Editing a nanobody against the transcriptional repressor NrdR

Target, bacterial NrdR: MNCPYCSHGEQKVLDSRPARDGDAIRRRRECEGCGRRFTTFEEPEKPRLYVIKSDGSRQLFDREKLLNSLLLACGKRPVTAERLEAAVVNIERDLMDGAELEVSSSDIGEKAMDELFELDSIAYIRYSSVYRAFDCPGDFAEIVRRMQKDARKKRATVV

Starting nanobody: QVQLQESGGGLVQAGGSLRLSCAASGSTSGLNIMDWDRQAPGKQRELVATIVGDVFTAYADSVKGRFTISRDNAKNTVYLQMNSLKPEDTAVYYCNAFEGTDWEYFKSYWGQGTQVTVSS

Predicted structure:
Amino acid sequence: MNCPYCSHGEQKVLDSRPARDGDAIRRRRECEGCGRRFTTFEEPEKPRLYVIKSDGSRQLFDREKLLNSLLLACGKRPVTAERLEAAVVNIERDLMDGAELEVSSSDIGEKAMDELFELDSIAYIRYSSVYRAFDCPGDFAEIVRRMQKDARKKRATVV
Amino acid sequence: QVQLQESGGGLVQAGGSLRLSCAASGSTSGLNIMDWDRQAPGKQRELVATIVGDVFTAYADSVKGRFTISRDNAKNTVYLQMNSLKPEDTAVYYCNAFEGTDWEYFKSYWGQGTQVTVSS
Repeated sequence: MNCPYCSHGEQKVLDSRPARDGDAIRRRRECEGCGRRFTTFEEPEKPRLYVIKSDGSRQLFDREKLLNSLLLACGKRPVTAERLEAAVVNIERDLMDGAELEVSSSDIGEKAMDELFELDSIAYIRYSSVYRAFDCPGDFAEIVRRMQKDARKKRATVV
Repeated sequence: QVQLQESGGGLVQAGGSLRLSCAASGSTSGLNIMDWDRQAPGKQRELVATIVGDVFTAYADSVKGRFTISRDNAKNTVYLQMNSLKPEDTAVYYCNAFEGTDWEYFKSYWGQGTQVTVSS
């Protein structure tokens, strides 16, 4: 790397130690051009996750946007913000474990519905109705059928 | 945008009935979820009833069997029929509508509220 003092491209590493609770490696370096010493931190590159929207446009995945949608769907429901944050972490992890770092908007929606189904049946219904209406307008009958099937299993109430 | 106007609140004796209305105006075609909420003085706002599309309804346990939510799409109006009213039902009742533009974004709209007072 370029020395921050003289821009020479060669250094020797004098010391390497864990840093930031094991998330980085702290290295002490000496420039072979000017002899000055400096410190660097080495971290794993975090992969970027992109969302392919229904109109074909592409945007970077933003966990705060997903969290805000779940918070709204669970508004006034007995679901804590901590549980919703954990659900977002689970969704993001599942998407990143896939073979590709580009995911469809529908993949995110399906995973969010799966998480909400385990958290609160009314929040699940609310999220599903908005998501399905956005991706597949008028397919409300399929949402109802799935809920009636799953409500028998969980004894969830749908009036 | 969307504007919500509640009406039908008032003073009623215990055991009586009221029908609340929430008229929606503006760009209403994307409103798939309509809620009635209430807030009593000094208490948190609570969900009373929700209607999803034309067919799904759910109710708070405290009002189940006494309140009925319904929707008239021709009038863009949501109703709350409140029967067998109790003094505990005294609150400001709010209409709340939701629209989604993406899996990651919902927007909600609130009415101004209508007072319901149930005397013993």

Residues are numbered sequentially along each chain, without an antibody numbering scheme. All structures and binding outcomes here are computed, not measured.

The site is largely helical. The binder's CDR1 meets target R126 and S129, while CDR2 covers a hydrophobic patch formed by target I122, I125 and F140. In CDR3, binder W103 lies among target V51, L66 and I108, and its acidic neighbours pair with target K53 and K65. Binder D35 and framework D37 form salt bridges with target K76.

Every edit is to the binder. Each mutant is made from, and compared with, the baseline, meaning the best design so far.

1. The binder is altered by D54S and A58N in CDR2 and F106M in CDR3. Its predicted grip is thereby tightened. Position 54 gains a hydrogen bond to target D135, which an aspartate would tend to repel. Flexible M106 keeps the ring's contacts with target L72, Y127 and V130, gives up A73 and adds a backbone hydrogen bond to S69. N58 only grazes target R77 and I122. The credit cannot be divided, and all three edits enter the baseline.

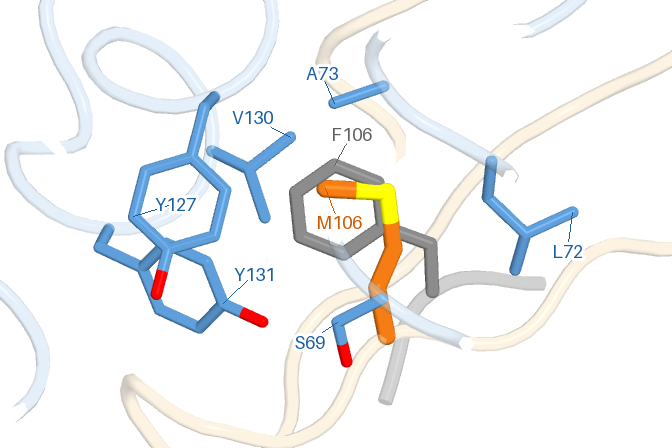
F106M beside target S69, L72, Y127 and V130, with the old side chain gray, the new one orange and target residues blue. Here and below, any dashes link polar atoms that lie close in one sampled model; the text follows the consensus of the predictions, so the two can differ.

2. Modelling suggests that, upon F56Y, F98E and D102Y, the binder loses much affinity. Y56 loses contact with target I122. E98 trades hydrophobic contact with target L72 for a salt bridge to R126, while Y102 abandons the salt bridge to target K53 and rests against Y127. The new charge pair apparently fails to repay these changes.

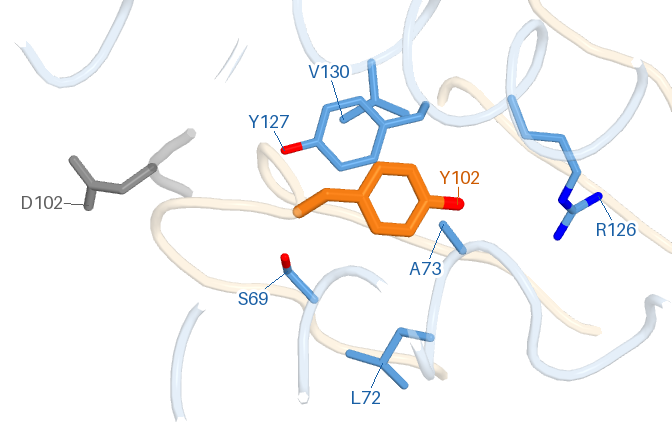
D102Y near target R126, Y127 and V130, with the old binder laid onto the new pose.

3. In predicted binding, the G53S, N58I mutant is about unchanged. Where glycine made only slight contact, serine lies against target F134 and hydrogen-bonds to its backbone. I58 settles against target I122. These added contacts bring no clear benefit, and the baseline stands.

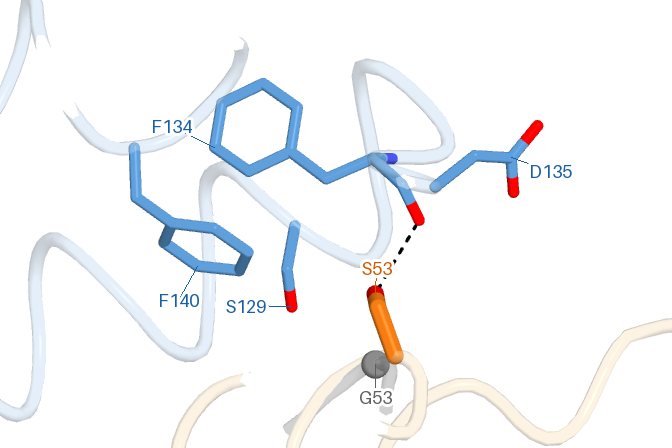
G53S beside target F134, D135 and F140.

4. The D35Y, V52A, G100A mutant is predicted to bind far less tightly than the baseline. It cannot be placed reliably on the target, so its contacts are unknown. Tyrosine lacks the charge that paired D35 with target K76 and R126, and alanine is shorter than the valine that met target I125. Either loss could matter, as could stiffening CDR3 at position 100.

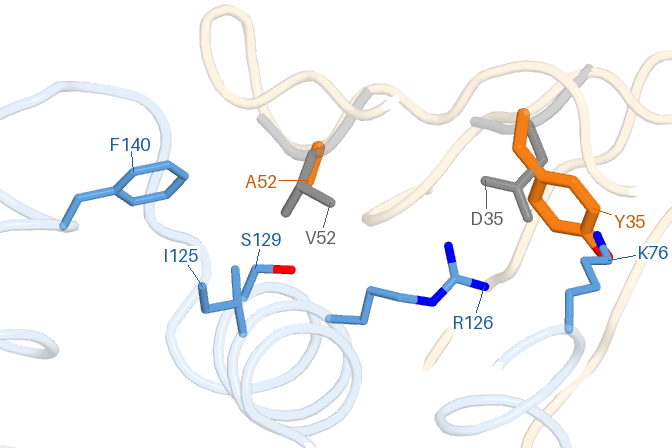
V52A and D35Y near target K76, I125 and R126, with the mutant laid onto the baseline's pose.

5. CDR3 is altered by G100E, Y105F and M106L. The modelled grip loosens. E100 lies against target V130, which glycine only brushed, and F105 keeps the contact with target K65. L106 retains target L72, V130 and the hydrogen bond to S69, but no longer reaches Y127. The shorter reach, or a charge placed beside valine, may be the cost.

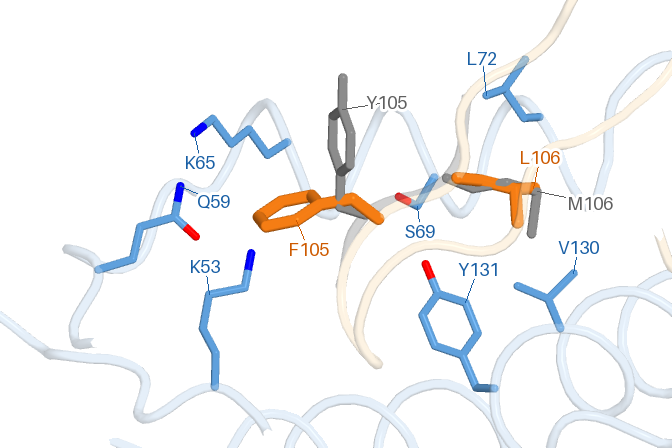
M106L and Y105F among target K65, S69, L72 and V130.

6. Upon D102F and M106V, the binder is predicted to lose affinity. F102 exchanges the salt bridge to target K53 for contact with S105 and Y131. V106 loses target Y127, V130 and the backbone hydrogen bond to S69. As with leucine, a branched side chain seems to cover this surface less well than methionine.

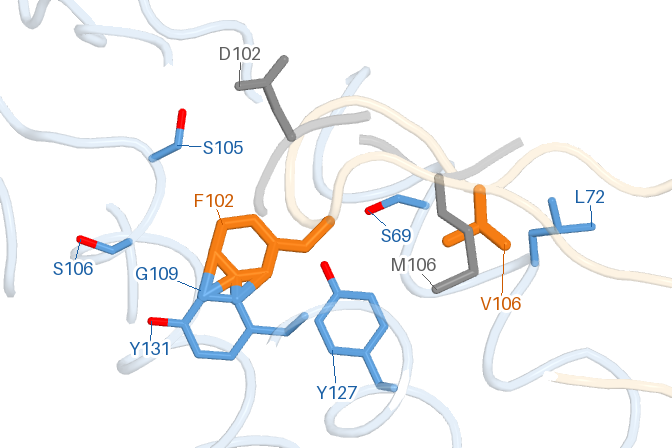
M106V and D102F near target S69, L72, S105 and Y131.

7. For the G100P, K107Y, S108T mutant, computed binding is greatly impaired. P100 meets target V130 and T108 meets L72, but Y107 finds no lasting partner. Elsewhere, binder D35 loses its salt bridge to target K76. Proline restricts the backbone and may deny CDR3 a shape that glycine allows.

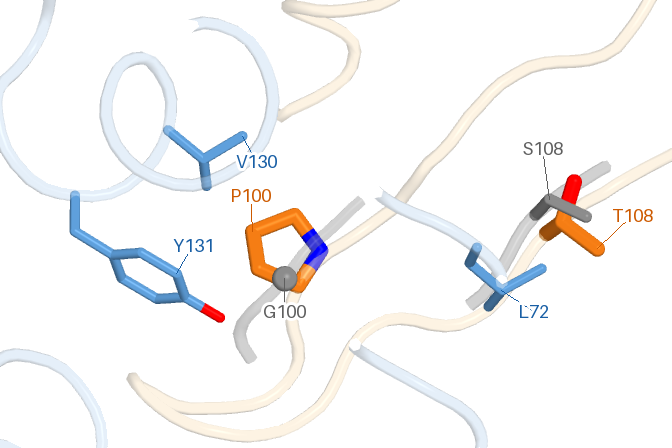
G100P and S108T beside target L72, V130 and Y131.

8. The N32E, G100E mutant is expected to bind far more weakly than the baseline. In CDR1, E32 still touches target S129 but loses the hydrogen bond to its backbone. Asparagine can donate such a bond, whereas a charged glutamate side chain cannot. E100 again lies against target V130, and binder M106 loses its own contact there.

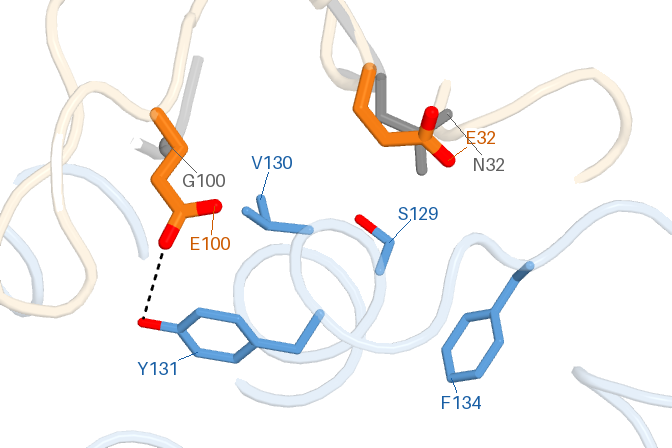
N32E and G100E near target S129, V130 and F134.

9. CDR2 is altered by F56P and N58L. The predicted grip weakens. F56 covered target I122, I125 and F140, whereas proline keeps no stable contact. L58 meets target I122 and binder T57 picks up F140, but binder T50 loses its hydrogen bond to target R126. Uncovering the hydrophobic patch is a plausible cause.

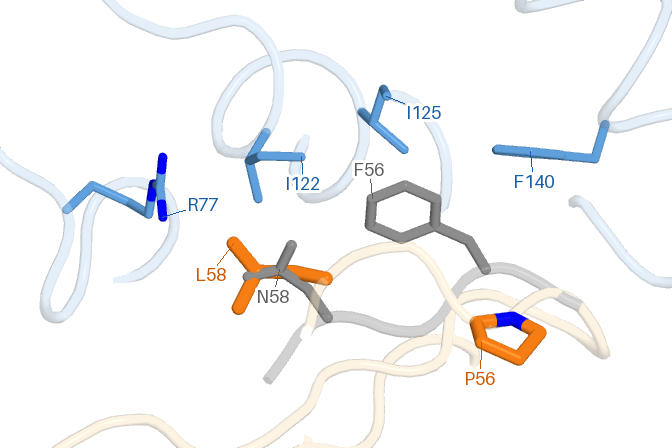
F56P and N58L beside target I122, I125 and F140.

10. Modelling suggests that, upon F98I, D102G and K107Q in CDR3, the binder gains affinity. All three new residues touch the target only lightly. Position 102 loses its salt bridge to target K53, and binder D35 and D37 lose theirs to K76. Meanwhile binder W103 gains contact with target Q59, E104 with K53, and N58 with I122. Smaller side chains may let the loop settle better, though the contacts do not clearly explain the gain. All three edits join the baseline.

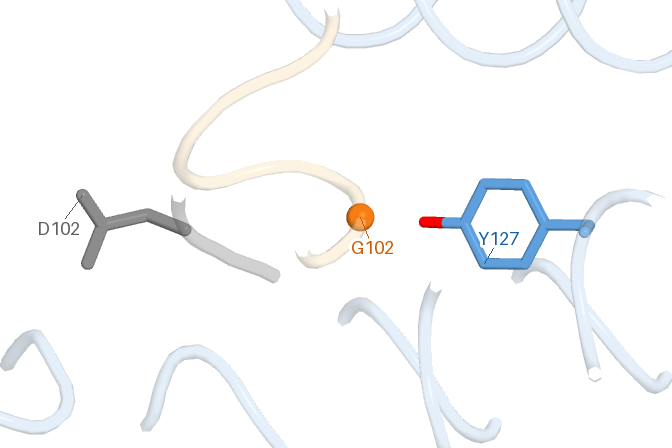
D102G near target Y127, with the old binder laid onto the new pose.

11. In predicted binding, the I33H, T101Y mutant is severely impaired. I33 spanned target R126 and V130, but the more polar histidine keeps only R126. Y101 loses threonine's light touch on target V130 and Y131, and binder T50 loses its hydrogen bond to target R126. An aliphatic side chain may suit position 33 better.

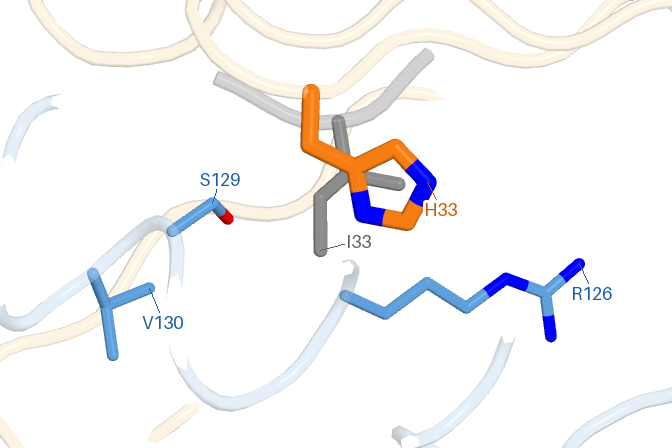
I33H beside target R126, S129 and V130.

12. The F56Y, G102E mutant is computed to bind less tightly than the baseline. Y56 keeps target I125 but loses I122 and F140, suggesting that its hydroxyl suits this nonpolar patch poorly. E102 reaches target K53 and hydrogen-bonds to target S54 and S105, while binder W103 shifts away from target Q59 and K65. The new polar bonds bring no net gain.

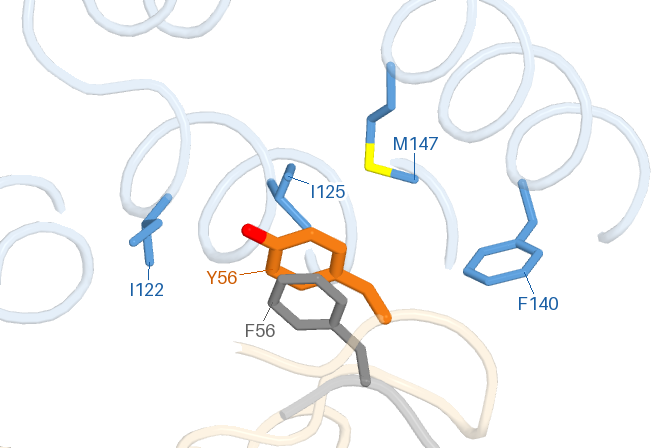
F56Y beside target I122, I125 and F140.

13. The binder is altered by G53N and N58D. Its predicted grip stays much as it was. N53 hydrogen-bonds to the backbone of target F134 and touches F140. D58 turns a hydrogen bond with target R77 into a salt bridge and keeps I122. The cost of stripping water from these polar groups may cancel their benefit, and the baseline is retained.

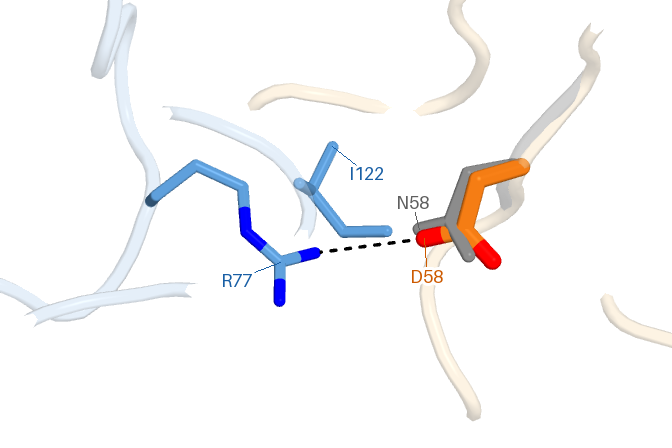
N58D beside target R77 and I122.

14. Upon S54V, F56Y and G102F, modelled affinity falls. V54 loses serine's hydrogen bonds to target D135, and Y56 again loses I122. F102 buries itself among target L70, A73, L116 and Y127, but binder N32 loses its bond to the target S129 backbone and I33 leaves target V130. Extensive burial at one position can evidently accompany a poorer interface overall.

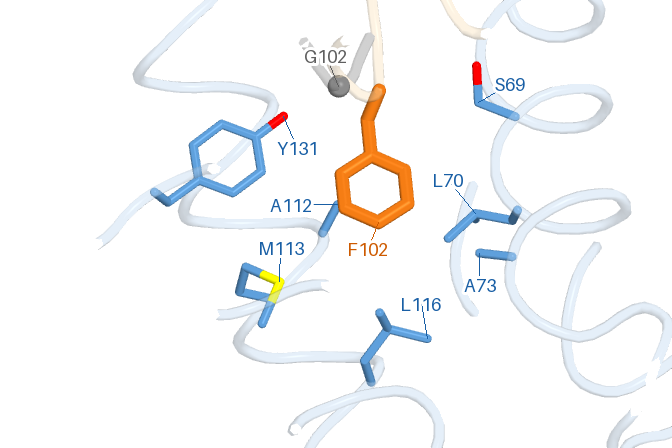
G102F among target L70, A73, A112, M113 and L116.

15. For the G53L, F56V mutant, predicted binding is improved. Leucine lies across target F134, D135 and F140, adding nonpolar surface where glycine offered almost none. The smaller V56 gives up target I122 but holds I125 and F140. Leucine's added coverage is the likelier source of the gain, although neither edit is tested alone. Both enter the baseline.

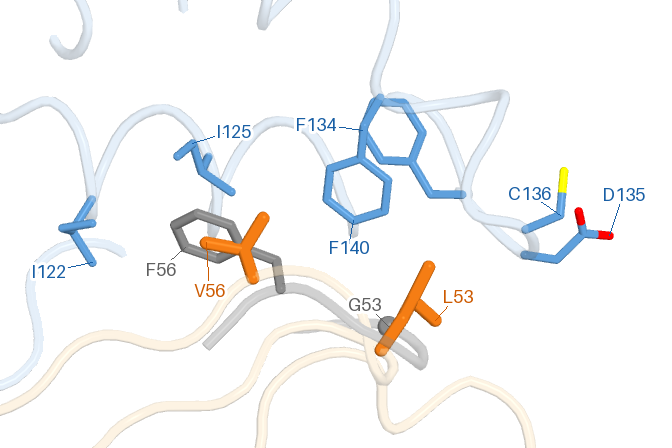
F56V and G53L near target I125, F134, D135 and F140.

16. The N32M, N58P, G100A mutant is predicted to bind far less tightly than the baseline. M32 touches target A133 but cannot reproduce asparagine's hydrogen bonds to the backbone of target S129 and F134. P58 loses the bond to target R77, and A100 only brushes V130. The binder shifts, drawing its V52 off target I125 and its L53 off F134 and D135, perhaps because those polar bonds helped position it.

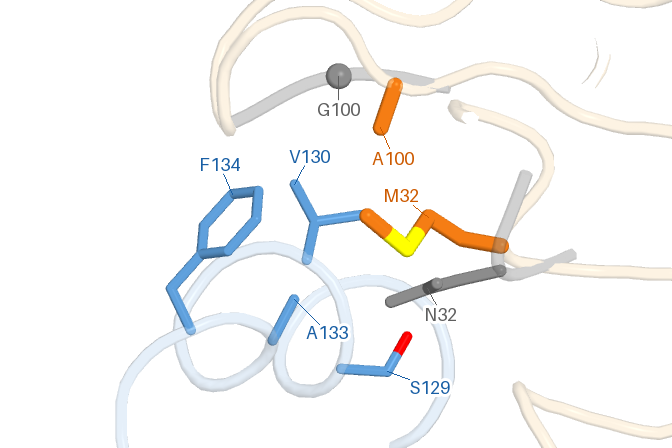
N32M and G100A near target S129, V130, A133 and F134.

17. The binder is altered by N32Q, L53F and S108A. Its computed grip is loosened. The longer Q32 keeps the bond to the target F134 backbone but loses that to S129. F53 moves off target F134 toward C136 and P137, and A108 has less contact with target L72. Even similar side chains seem to fit these positions less well.

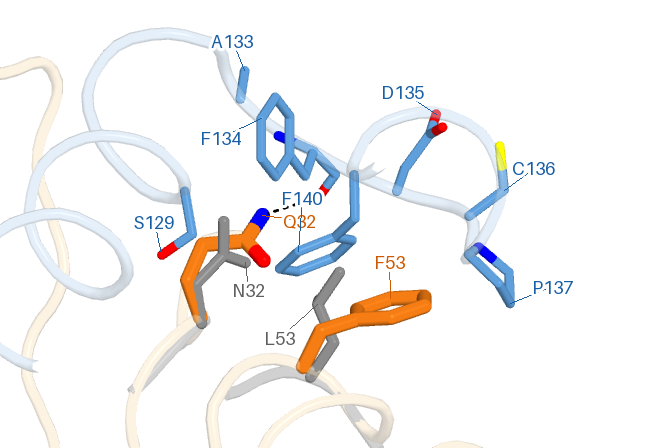
L53F and N32Q near target S129, F134, P137 and F140.

18. Modelling suggests that, upon D35T, L53I and G102Y, the binder loses much of its affinity. No dependable placement emerges, so only the old contacts offer clues. Threonine cannot keep D35's salt bridge to target R126, isoleucine changes the shape that covered target F134 and F140, and tyrosine adds bulk near target Y127. Any of these could contribute.

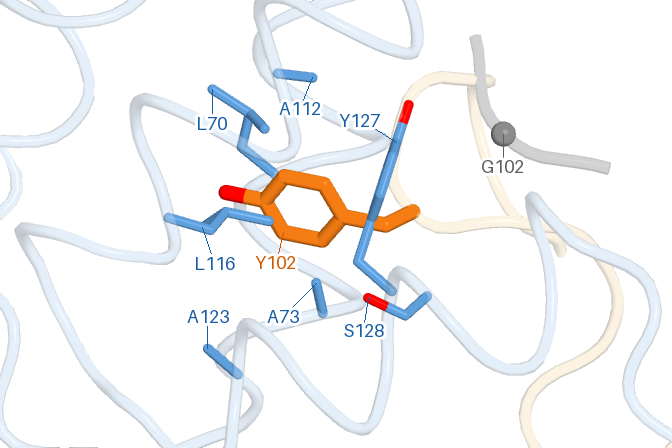
G102Y near target L70, A73, L116 and Y127, with the mutant laid onto the baseline's pose.

The best design is mutant 15, which carries G53L, D54S, F56V, A58N, F98I, D102G, F106M and K107Q. It is predicted to bind far better than the starting nanobody, and its interface is modelled with confidence.

Final sequence: QVQLQESGGGLVQAGGSLRLSCAASGSTSGLNIMDWDRQAPGKQRELVATIVLSVVTNYADSVKGRFTISRDNAKNTVYLQMNSLKPEDTAVYYCNAIEGTGWEYMQSYWGQGTQVTVSS

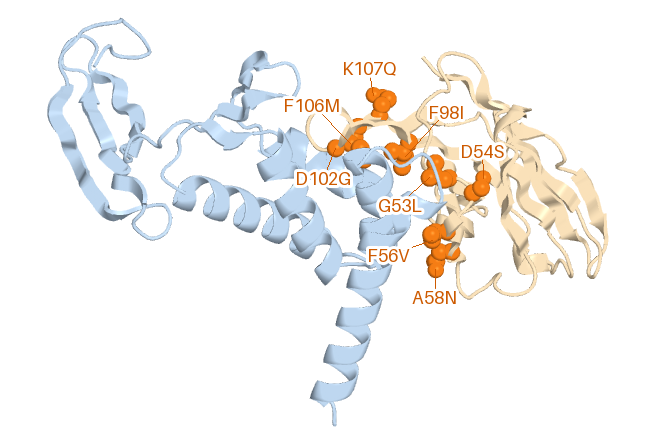
The final complex, with the target pale blue, the binder pale orange and side chains that differ from the start shown as orange spheres.

Because the edits come in groups, preferences at single positions remain inferences. In CDR1, the predictions favor N32 for hydrogen bonds to the backbone of target S129 and F134, aliphatic I33 against target R126 and V130, and acidic D35 paired with target R126. Salt bridges to target K76 appear dispensable.

In CDR2, they favor medium-sized hydrophobic side chains, V52, L53, V55 and V56, over the patch around target I125, F134 and F140. Small, polar S54 suits the neighbourhood of target D135. Position 58 is more tolerant, accepting asparagine, aspartate or isoleucine near target R77 and I122.

In CDR3, binder W103 fills the space among target V51, L66 and I108, and E104 hydrogen-bonds to target S54 and S105, though neither is tested by an edit. The predictions favor flexible M106 against target S69, L72 and V130, I98 beside L72, and glycine at binder positions 100 and 102. They disfavor replacing binder N32, D35 or either of those glycines, and placing tyrosine or proline at position 56.